Engineer: What surface of the target does the binder cover?

Analyst: A helical face of a bacterial GTP-binding protein, mixing charged side chains with histidines and leucines. The structures are models, and every effect on binding is an estimate that no experiment has tested.

Engineer: The target sequence is: MIQKHILTEEFPEFAEKIHTLKVEDAHFKKLFDEFDELDHEIYRIESDAEPAADETLNDLRVKRVHLKDGIYQYLTSK

The starting antibody Fv is: VH: EVKLQESGGGLVQPGGSMKLSCVASGFTFSEKIMSWVRQSPEKGLEWVAEILTKKNGYATHYAESVKGKFIISRDDSKSRLYLQMNSLRAEDTGIYYCVLRDFFDPESHYWGQGTSVTVSS VL: DIQLTQSPAFMAASPGEKVTITCSVSSSSIASYIHWYQQKSETSPKPWIYGTSNLASGVPVRFSGSGSGTSYSLTISSMEAEDAATYYCQQDRIFGSTFGGGTKLEIK

The two are predicted to dock like this:
Amino acid sequence: MIQKHILTEEFPEFAEKIHTLKVEDAHFKKLFDEFDELDHEIYRIESDAEPAADETLNDLRVKRVHLKDGIYQYLTSK
Amino acid sequence: EVKLQESGGGLVQPGGSMKLSCVASGFTFSEKIMSWVRQSPEKGLEWVAEILTKKNGYATHYAESVKGKFIISRDDSKSRLYLQMNSLRAEDTGIYYCVLRDFFDPESHYWGQGTSVTVSS
Amino acid sequence: DIQLTQSPAFMAASPGEKVTITCSVSSSSIASYIHWYQQKSETSPKPWIYGTSNLASGVPVRFSGSGSGTSYSLTISSMEAEDAATYYCQQDRIFGSTFGGGTKLEIK
């Protein structure tokens, strides 16, 4: 299934904190924007997928998981 | 107390191969992304490769300039990072640094002292 | 690919002069902020300014960083002899990193 991954939906328990940190914490803003960019890239590939991109797409999905986990750790530390 | 020590550099002929090693201590090596960065007079600082953790399948990422030539790997049981360099050319000459960067703590950014690689006949 | 262009490549300043070093990013399509490193001869680069404007531990307060979008700078309010070094900017993405070409700063 092709779908965008919205961080406030991935972490509903942190929705208010996410909105606050995007404005008040430049490092969190960077993490958020890099996640959003990576997710958008994955979405474009999944929407117009080429057979030759399967291994590339899997690498991007692994990176998205890693970034999501790191954002979670950051959210729990703040 | 974070300590990174590179080794394995030296002189190598064009077309040759070399394997660099980095021994890490002072942190939980298996939980950190590790990278190689090189430096030359002509190109300055250049990121080379990175390797993720076991949780992330040890996924790797390479600079376009070394893709297909270099292989980054790690041995978490020995707290060691490796860089296998193949098909070496003069432009691969430089100082190679083992780097710990904690993307989730932007102040925690540690570099080894580097190991020198010279590709020359 | 994102490129970082530092300016100037070389400069000299007298003690007490204000110094500004710039770093231009080729694209603002990716949210980013800039790290700065100081490197003295025959040593590895040292973190100097992180997240555009935050001084690393032990960095003198005469240093400051600023910028947004595609334009960033490192400023020394009053040059001292110990500030002579090469300064590098870096855009540090989670997967990969790009460095500027460096600015060699000398004392007059």

H: and L: mark its heavy and light chains, each numbered sequentially; unprefixed residues are the target's. What does threonine in place of H:Asp105, in CDR-H3, do?

Analyst: It is predicted to be damaging. Neither version settles into a reliable pose, so contacts cannot explain why.

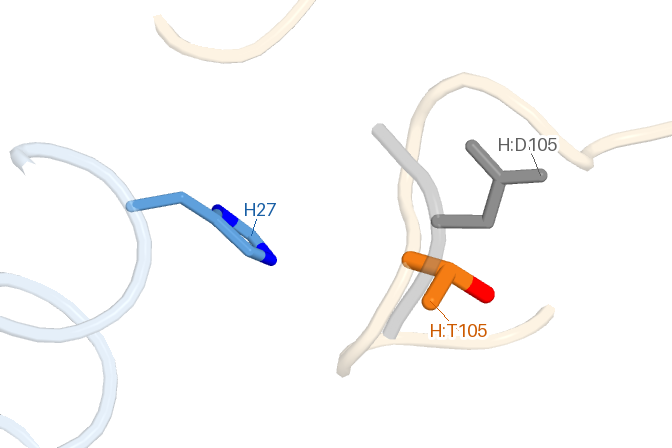
Threonine in place of H:Asp105 near His27, with the old side chain gray, the new one orange and target residues blue. The close-ups each come from a single predicted structure, whose polar contacts are dashed; the text counts only contacts that most of the models share.

Engineer: And tyrosine in place of H:Asn56, in CDR-H2?

Analyst: This is predicted to be advantageous and becomes the current lead. A credible pose emerges, with tyrosine resting against Val65, His66 and Asp69 and hydrogen-bonding to Asp69. Its ring probably covers surface that asparagine cannot, while still offering a polar tip.

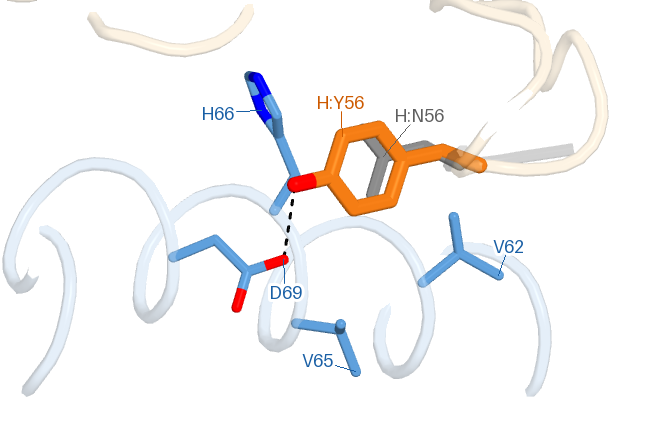
Tyrosine in place of H:Asn56, with Val62, Val65, His66 and Asp69.

Engineer: Lysine in place of L:Ile30, in CDR-L1?

Analyst: Predicted to be tolerated, leaving the lead unchanged. Isoleucine grazes Asp33 and Glu37; lysine lies against Glu37, but no salt bridge appears despite their opposite charges.

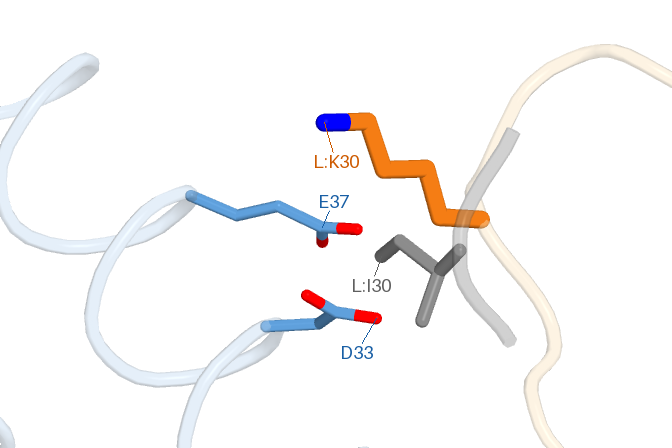
Lysine in place of L:Ile30, with Asp33 and Glu37.

Engineer: What about asparagine in place of H:Phe103, in CDR-H3, with histidine in place of L:Ile94, in CDR-L3?

Analyst: The pair is predicted to be severely damaging, and the pose becomes uncertain. In the lead, H:Phe103 hydrogen-bonds through its backbone to His27, and L:Ile94 does so to Glu34 while touching Leu67. Losing nonpolar bulk may matter, but either mutation could be responsible.

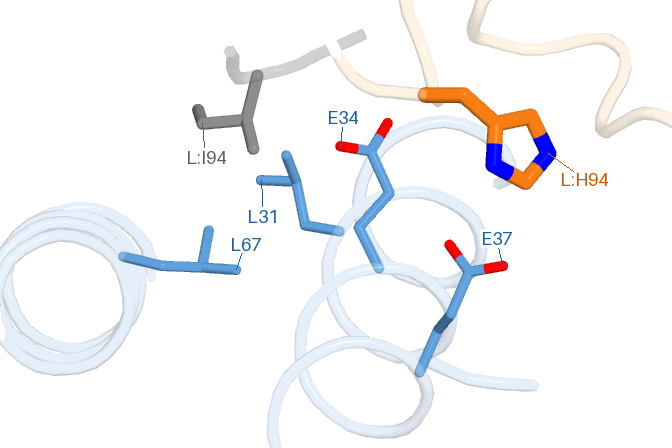
Histidine in place of L:Ile94, overlaid on the earlier pose, with Leu31, Glu34, Glu37 and Leu67.

Engineer: Proline in place of L:Ile30?

Analyst: That is predicted to be tolerated, without displacing the lead. Proline meets Glu37, and gains elsewhere, including a salt bridge from L:Asp92 to Lys30, come with lost contacts to Leu67 and His27. This peripheral position seems undemanding.

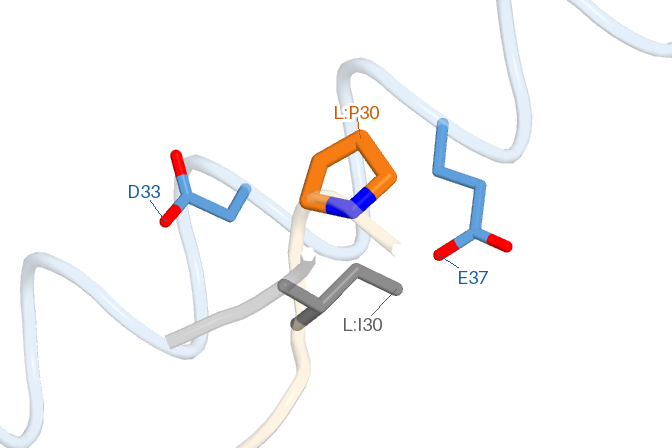
Proline in place of L:Ile30, with Asp33 and Glu37.

Engineer: Aspartate in place of H:Ile33, in CDR-H1?

Analyst: The mutation is predicted to be advantageous and is carried forward. Isoleucine only leans on His66, whereas aspartate hydrogen-bonds to it, plausibly a better match for the polar ring. The backbone hydrogen bond from L:Ile94 also moves from Glu34 to Lys63.

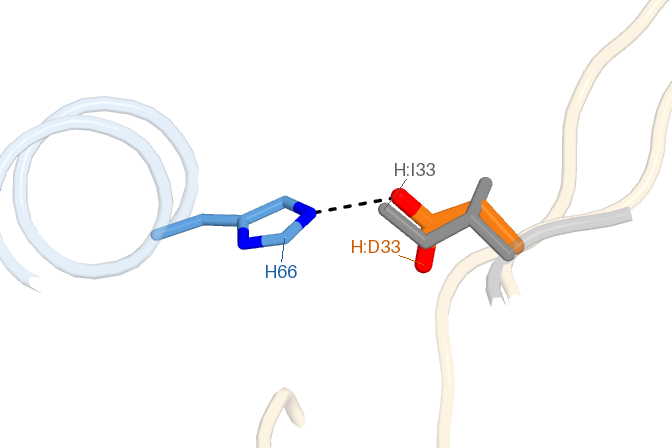
Aspartate in place of H:Ile33, with His66.

Engineer: Asparagine in place of H:Tyr56, together with leucine in place of L:Phe95, in CDR-L3?

Analyst: This variant is predicted to be highly damaging. No dependable pose remains to support tyrosine's former site around Asp69 or phenylalanine's against Leu38, Leu60 and Lys63. That fits the earlier benefit of tyrosine, though leucine's share is unknown.

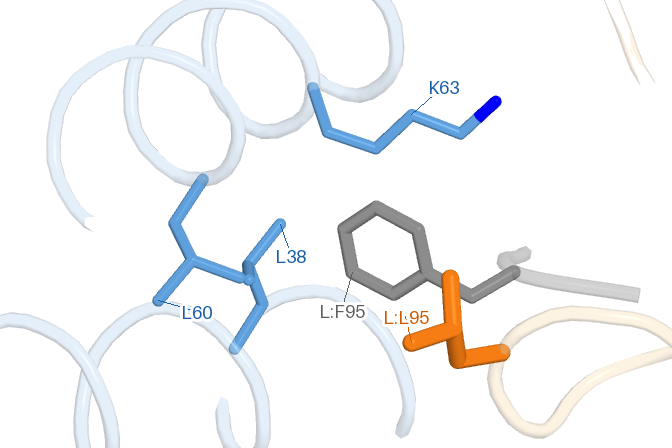
Leucine in place of L:Phe95, overlaid on the earlier pose, with Leu38, Leu60 and Lys63.

Engineer: Valine in place of H:Phe104, in CDR-H3, and glutamate in place of L:Asp92, in CDR-L3?

Analyst: Together they are predicted to be advantageous, giving a new lead. Phenylalanine lies against Leu31, His66, Leu67 and Gly70; valine keeps the backbone hydrogen bond to His27 but meets Gly70, Gln73 and Tyr74, while H:Phe103 takes up His66 and Gly70. The longer glutamate trades a backbone hydrogen bond to Lys30 for a salt bridge. Either change could supply the gain.

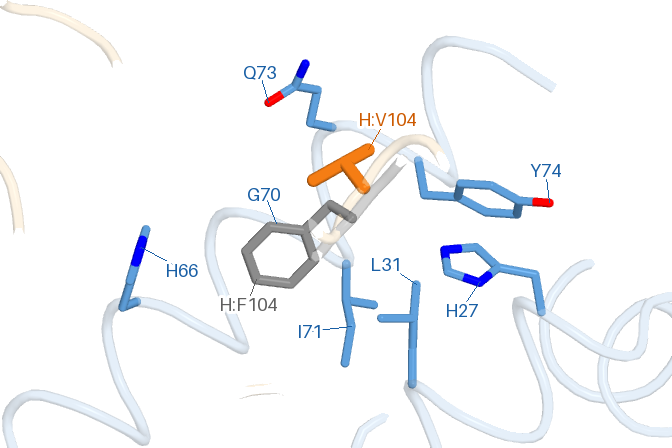
Valine in place of H:Phe104, with His27, Leu31, His66, Gly70, Ile71, Gln73 and Tyr74.

Engineer: Histidine in place of H:Tyr56, serine in place of L:Glu92 and proline in place of L:Arg93?

Analyst: The combination is predicted to be very damaging, and the binder cannot be placed with confidence. It removes tyrosine's hydrogen-bonding hydroxyl, the glutamate paired with Lys30, and the arginine paired with Glu34 and Glu37. Their separate costs are unresolved.

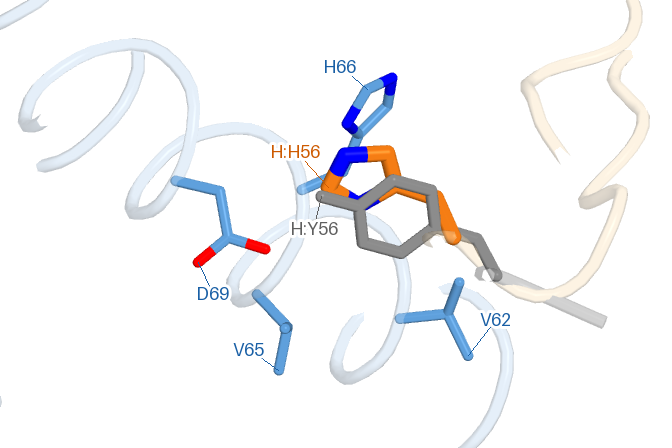
Histidine in place of H:Tyr56, overlaid on the earlier pose, with Val62, Val65, His66 and Asp69.

Engineer: Proline in place of H:Tyr56, alone?

Analyst: It is predicted to be severely damaging. Proline touches His66 but gives up Val65 and tyrosine's hydrogen bonds to His66 and Asp69, and L:Tyr33 loses His27. The short ring apparently cannot span this patch.

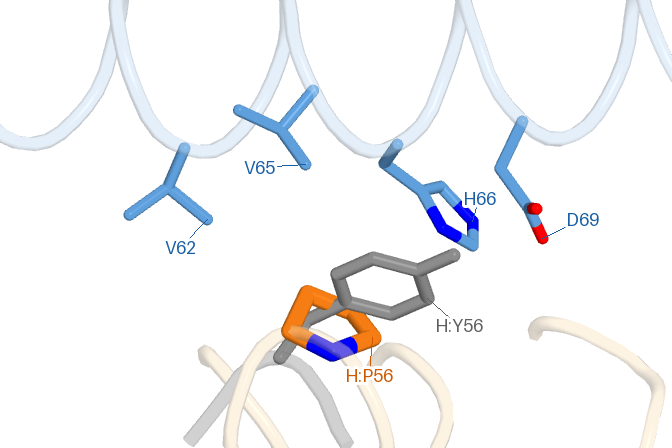
Proline in place of H:Tyr56, with Val62, Val65, His66 and Asp69.

Engineer: Glutamine in place of H:His109, serine in place of L:Ile30 and tryptophan in place of L:Phe95?

Analyst: This set is predicted to be advantageous and becomes the current lead. Tryptophan lies against Leu38, where phenylalanine meets Lys63 and His66. Neither residue at H:109, in CDR-H3, engages the target steadily, and serine, like isoleucine, only brushes Glu37. A large ring against leucine is a plausible benefit, but no variant isolates it.

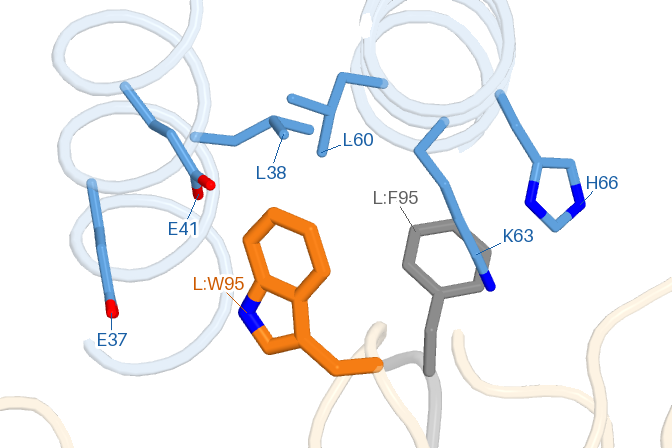
Tryptophan in place of L:Phe95, with Glu37, Leu38, Glu41, Leu60, Lys63 and His66.

Engineer: Tryptophan in place of H:Glu50 and tyrosine in place of H:Leu52, both in CDR-H2, plus tyrosine in place of H:Pro106, in CDR-H3?

Analyst: These are predicted to be strongly damaging together. H:Tyr52 keeps His66 and adds Val62, and H:Tyr106 keeps His27 and adds a hydrogen bond to Lys30. But tryptophan finds no steady partner and forfeits glutamate's salt bridge to Lys63. Lost charge pairing or crowding may outweigh the additions.

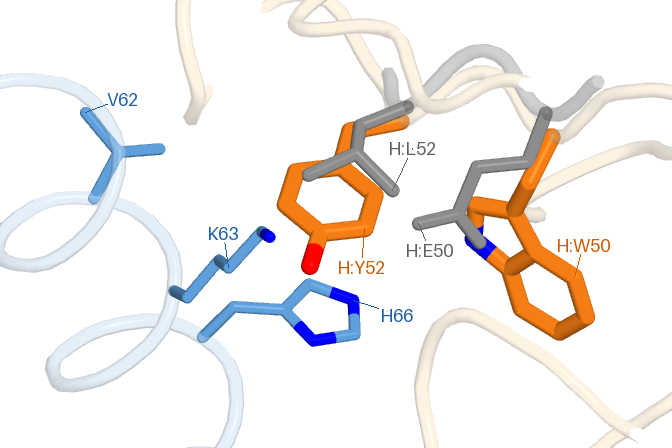
Tyrosine in place of H:Leu52 and tryptophan in place of H:Glu50, with Val62, Lys63 and His66.

Engineer: Isoleucine in place of H:Asp33, with glycine in place of H:Tyr58, in CDR-H2?

Analyst: The variant is predicted to be heavily damaging. The hydrogen bond to His66 reverts to simple contact, and H:Glu50 and L:Ile94 lose their bonds to Lys63. This agrees with aspartate's earlier benefit, although glycine, which like H:Tyr58 makes no steady target contact, could also loosen the loop.

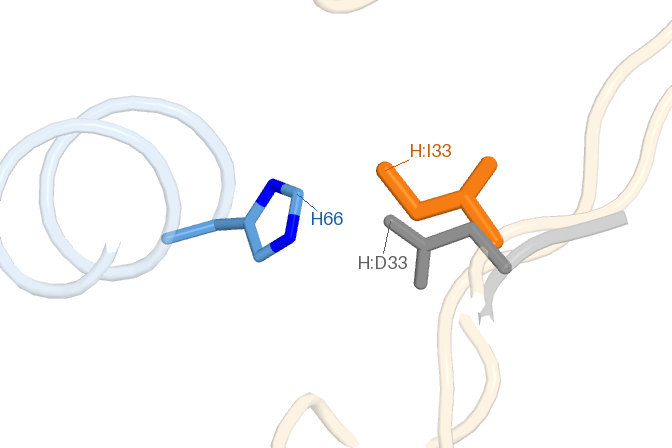
Isoleucine in place of H:Asp33, with His66.

Engineer: Glycine in place of H:Tyr56?

Analyst: Glycine is predicted to be severely damaging. It merely skims Val62 and His66, without tyrosine's contact with Val65 or hydrogen bond to Asp69. Again, a long aromatic side chain with a polar tip seems to suit this site.

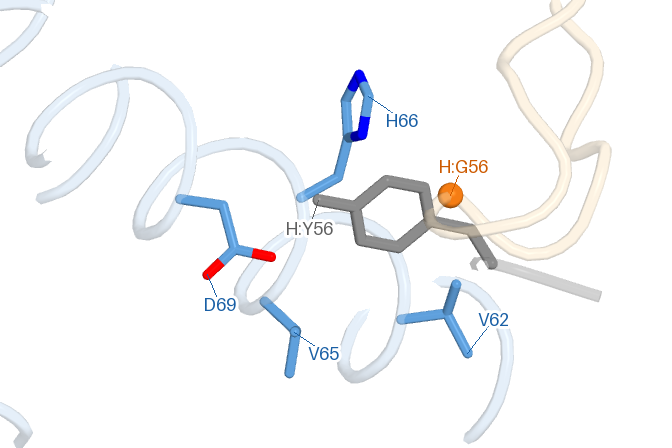
Glycine in place of H:Tyr56, with Val62, Val65, His66 and Asp69.

Engineer: Tyrosine in place of L:Arg93, in CDR-L3?

Analyst: That is predicted to be damaging. Arginine forms a salt bridge with Glu37, while tyrosine hardly reaches Lys30 and Glu34. L:Trp95 gains contacts, but H:Glu50 and L:Ile94 lose their bonds to Lys63. The acidic patch probably prefers a positive partner here.

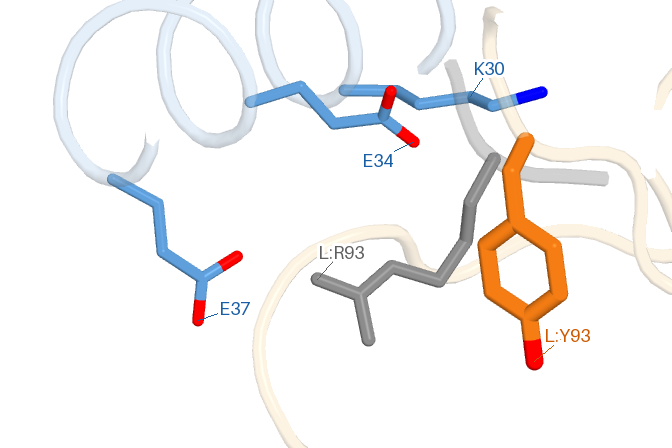
Tyrosine in place of L:Arg93, with Lys30, Glu34 and Glu37.

Engineer: Asparagine in place of H:Leu52, with tryptophan in place of L:Tyr33, in CDR-L1?

Analyst: This pair is also predicted to be damaging. Asparagine preserves leucine's contact with His66. Tryptophan stays against His27 and Lys30 but loses Ala26 and the hydrogen bond to His27, and the same bonds to Lys63 disappear. The missing hydroxyl may matter, though the mutations cannot be separated.

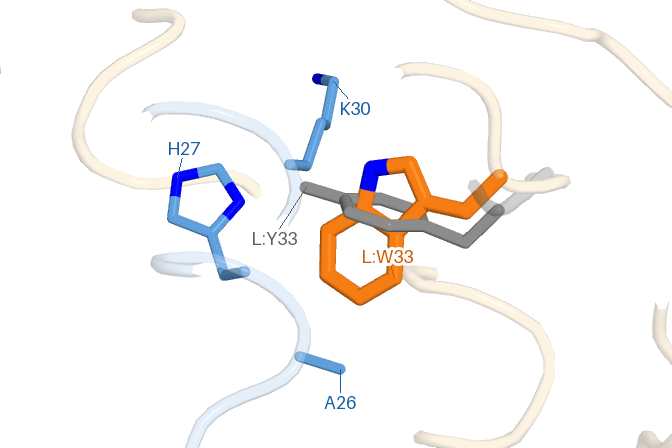
Tryptophan in place of L:Tyr33, with Ala26, His27 and Lys30.

Engineer: Which design comes out best?

Analyst: The one carrying H:Asp33, H:Tyr56, H:Val104, H:Gln109, L:Ser30, L:Glu92 and L:Trp95. It is predicted to be far better than the start, with moderate confidence in its interface.

Its sequence is: VH: EVKLQESGGGLVQPGGSMKLSCVASGFTFSEKDMSWVRQSPEKGLEWVAEILTKKYGYATHYAESVKGKFIISRDDSKSRLYLQMNSLRAEDTGIYYCVLRDFVDPESQYWGQGTSVTVSS VL: DIQLTQSPAFMAASPGEKVTITCSVSSSSSASYIHWYQQKSETSPKPWIYGTSNLASGVPVRFSGSGSGTSYSLTISSMEAEDAATYYCQQERIWGSTFGGGTKLEIK

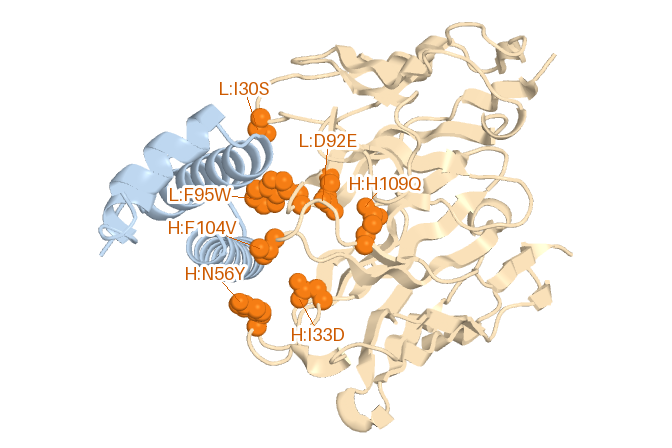
The final complex, with the target pale blue, the binder pale orange and side chains that differ from the start as orange spheres.

Engineer: So what does this target want from a binder?

Analyst: The predictions most clearly favor tyrosine at H:56, covering Val65 and His66 and bonding to Asp69, and aspartate at H:33, bonding to His66. They also favor complementary charges: L:Arg93 for Glu37 and, less directly, H:Glu50 for Lys63.

With support only from combined mutations, they favor nonpolar side chains at H:103, L:94 and L:95 over Leu31, Leu38 and Leu67, a compact one at H:104 beside Gly70, glutamate at L:92 near Lys30, and tyrosine at L:33 against His27. L:30 appears permissive. The predictions argue against shrinking H:Tyr56, removing paired charges, or adding several bulky rings at once.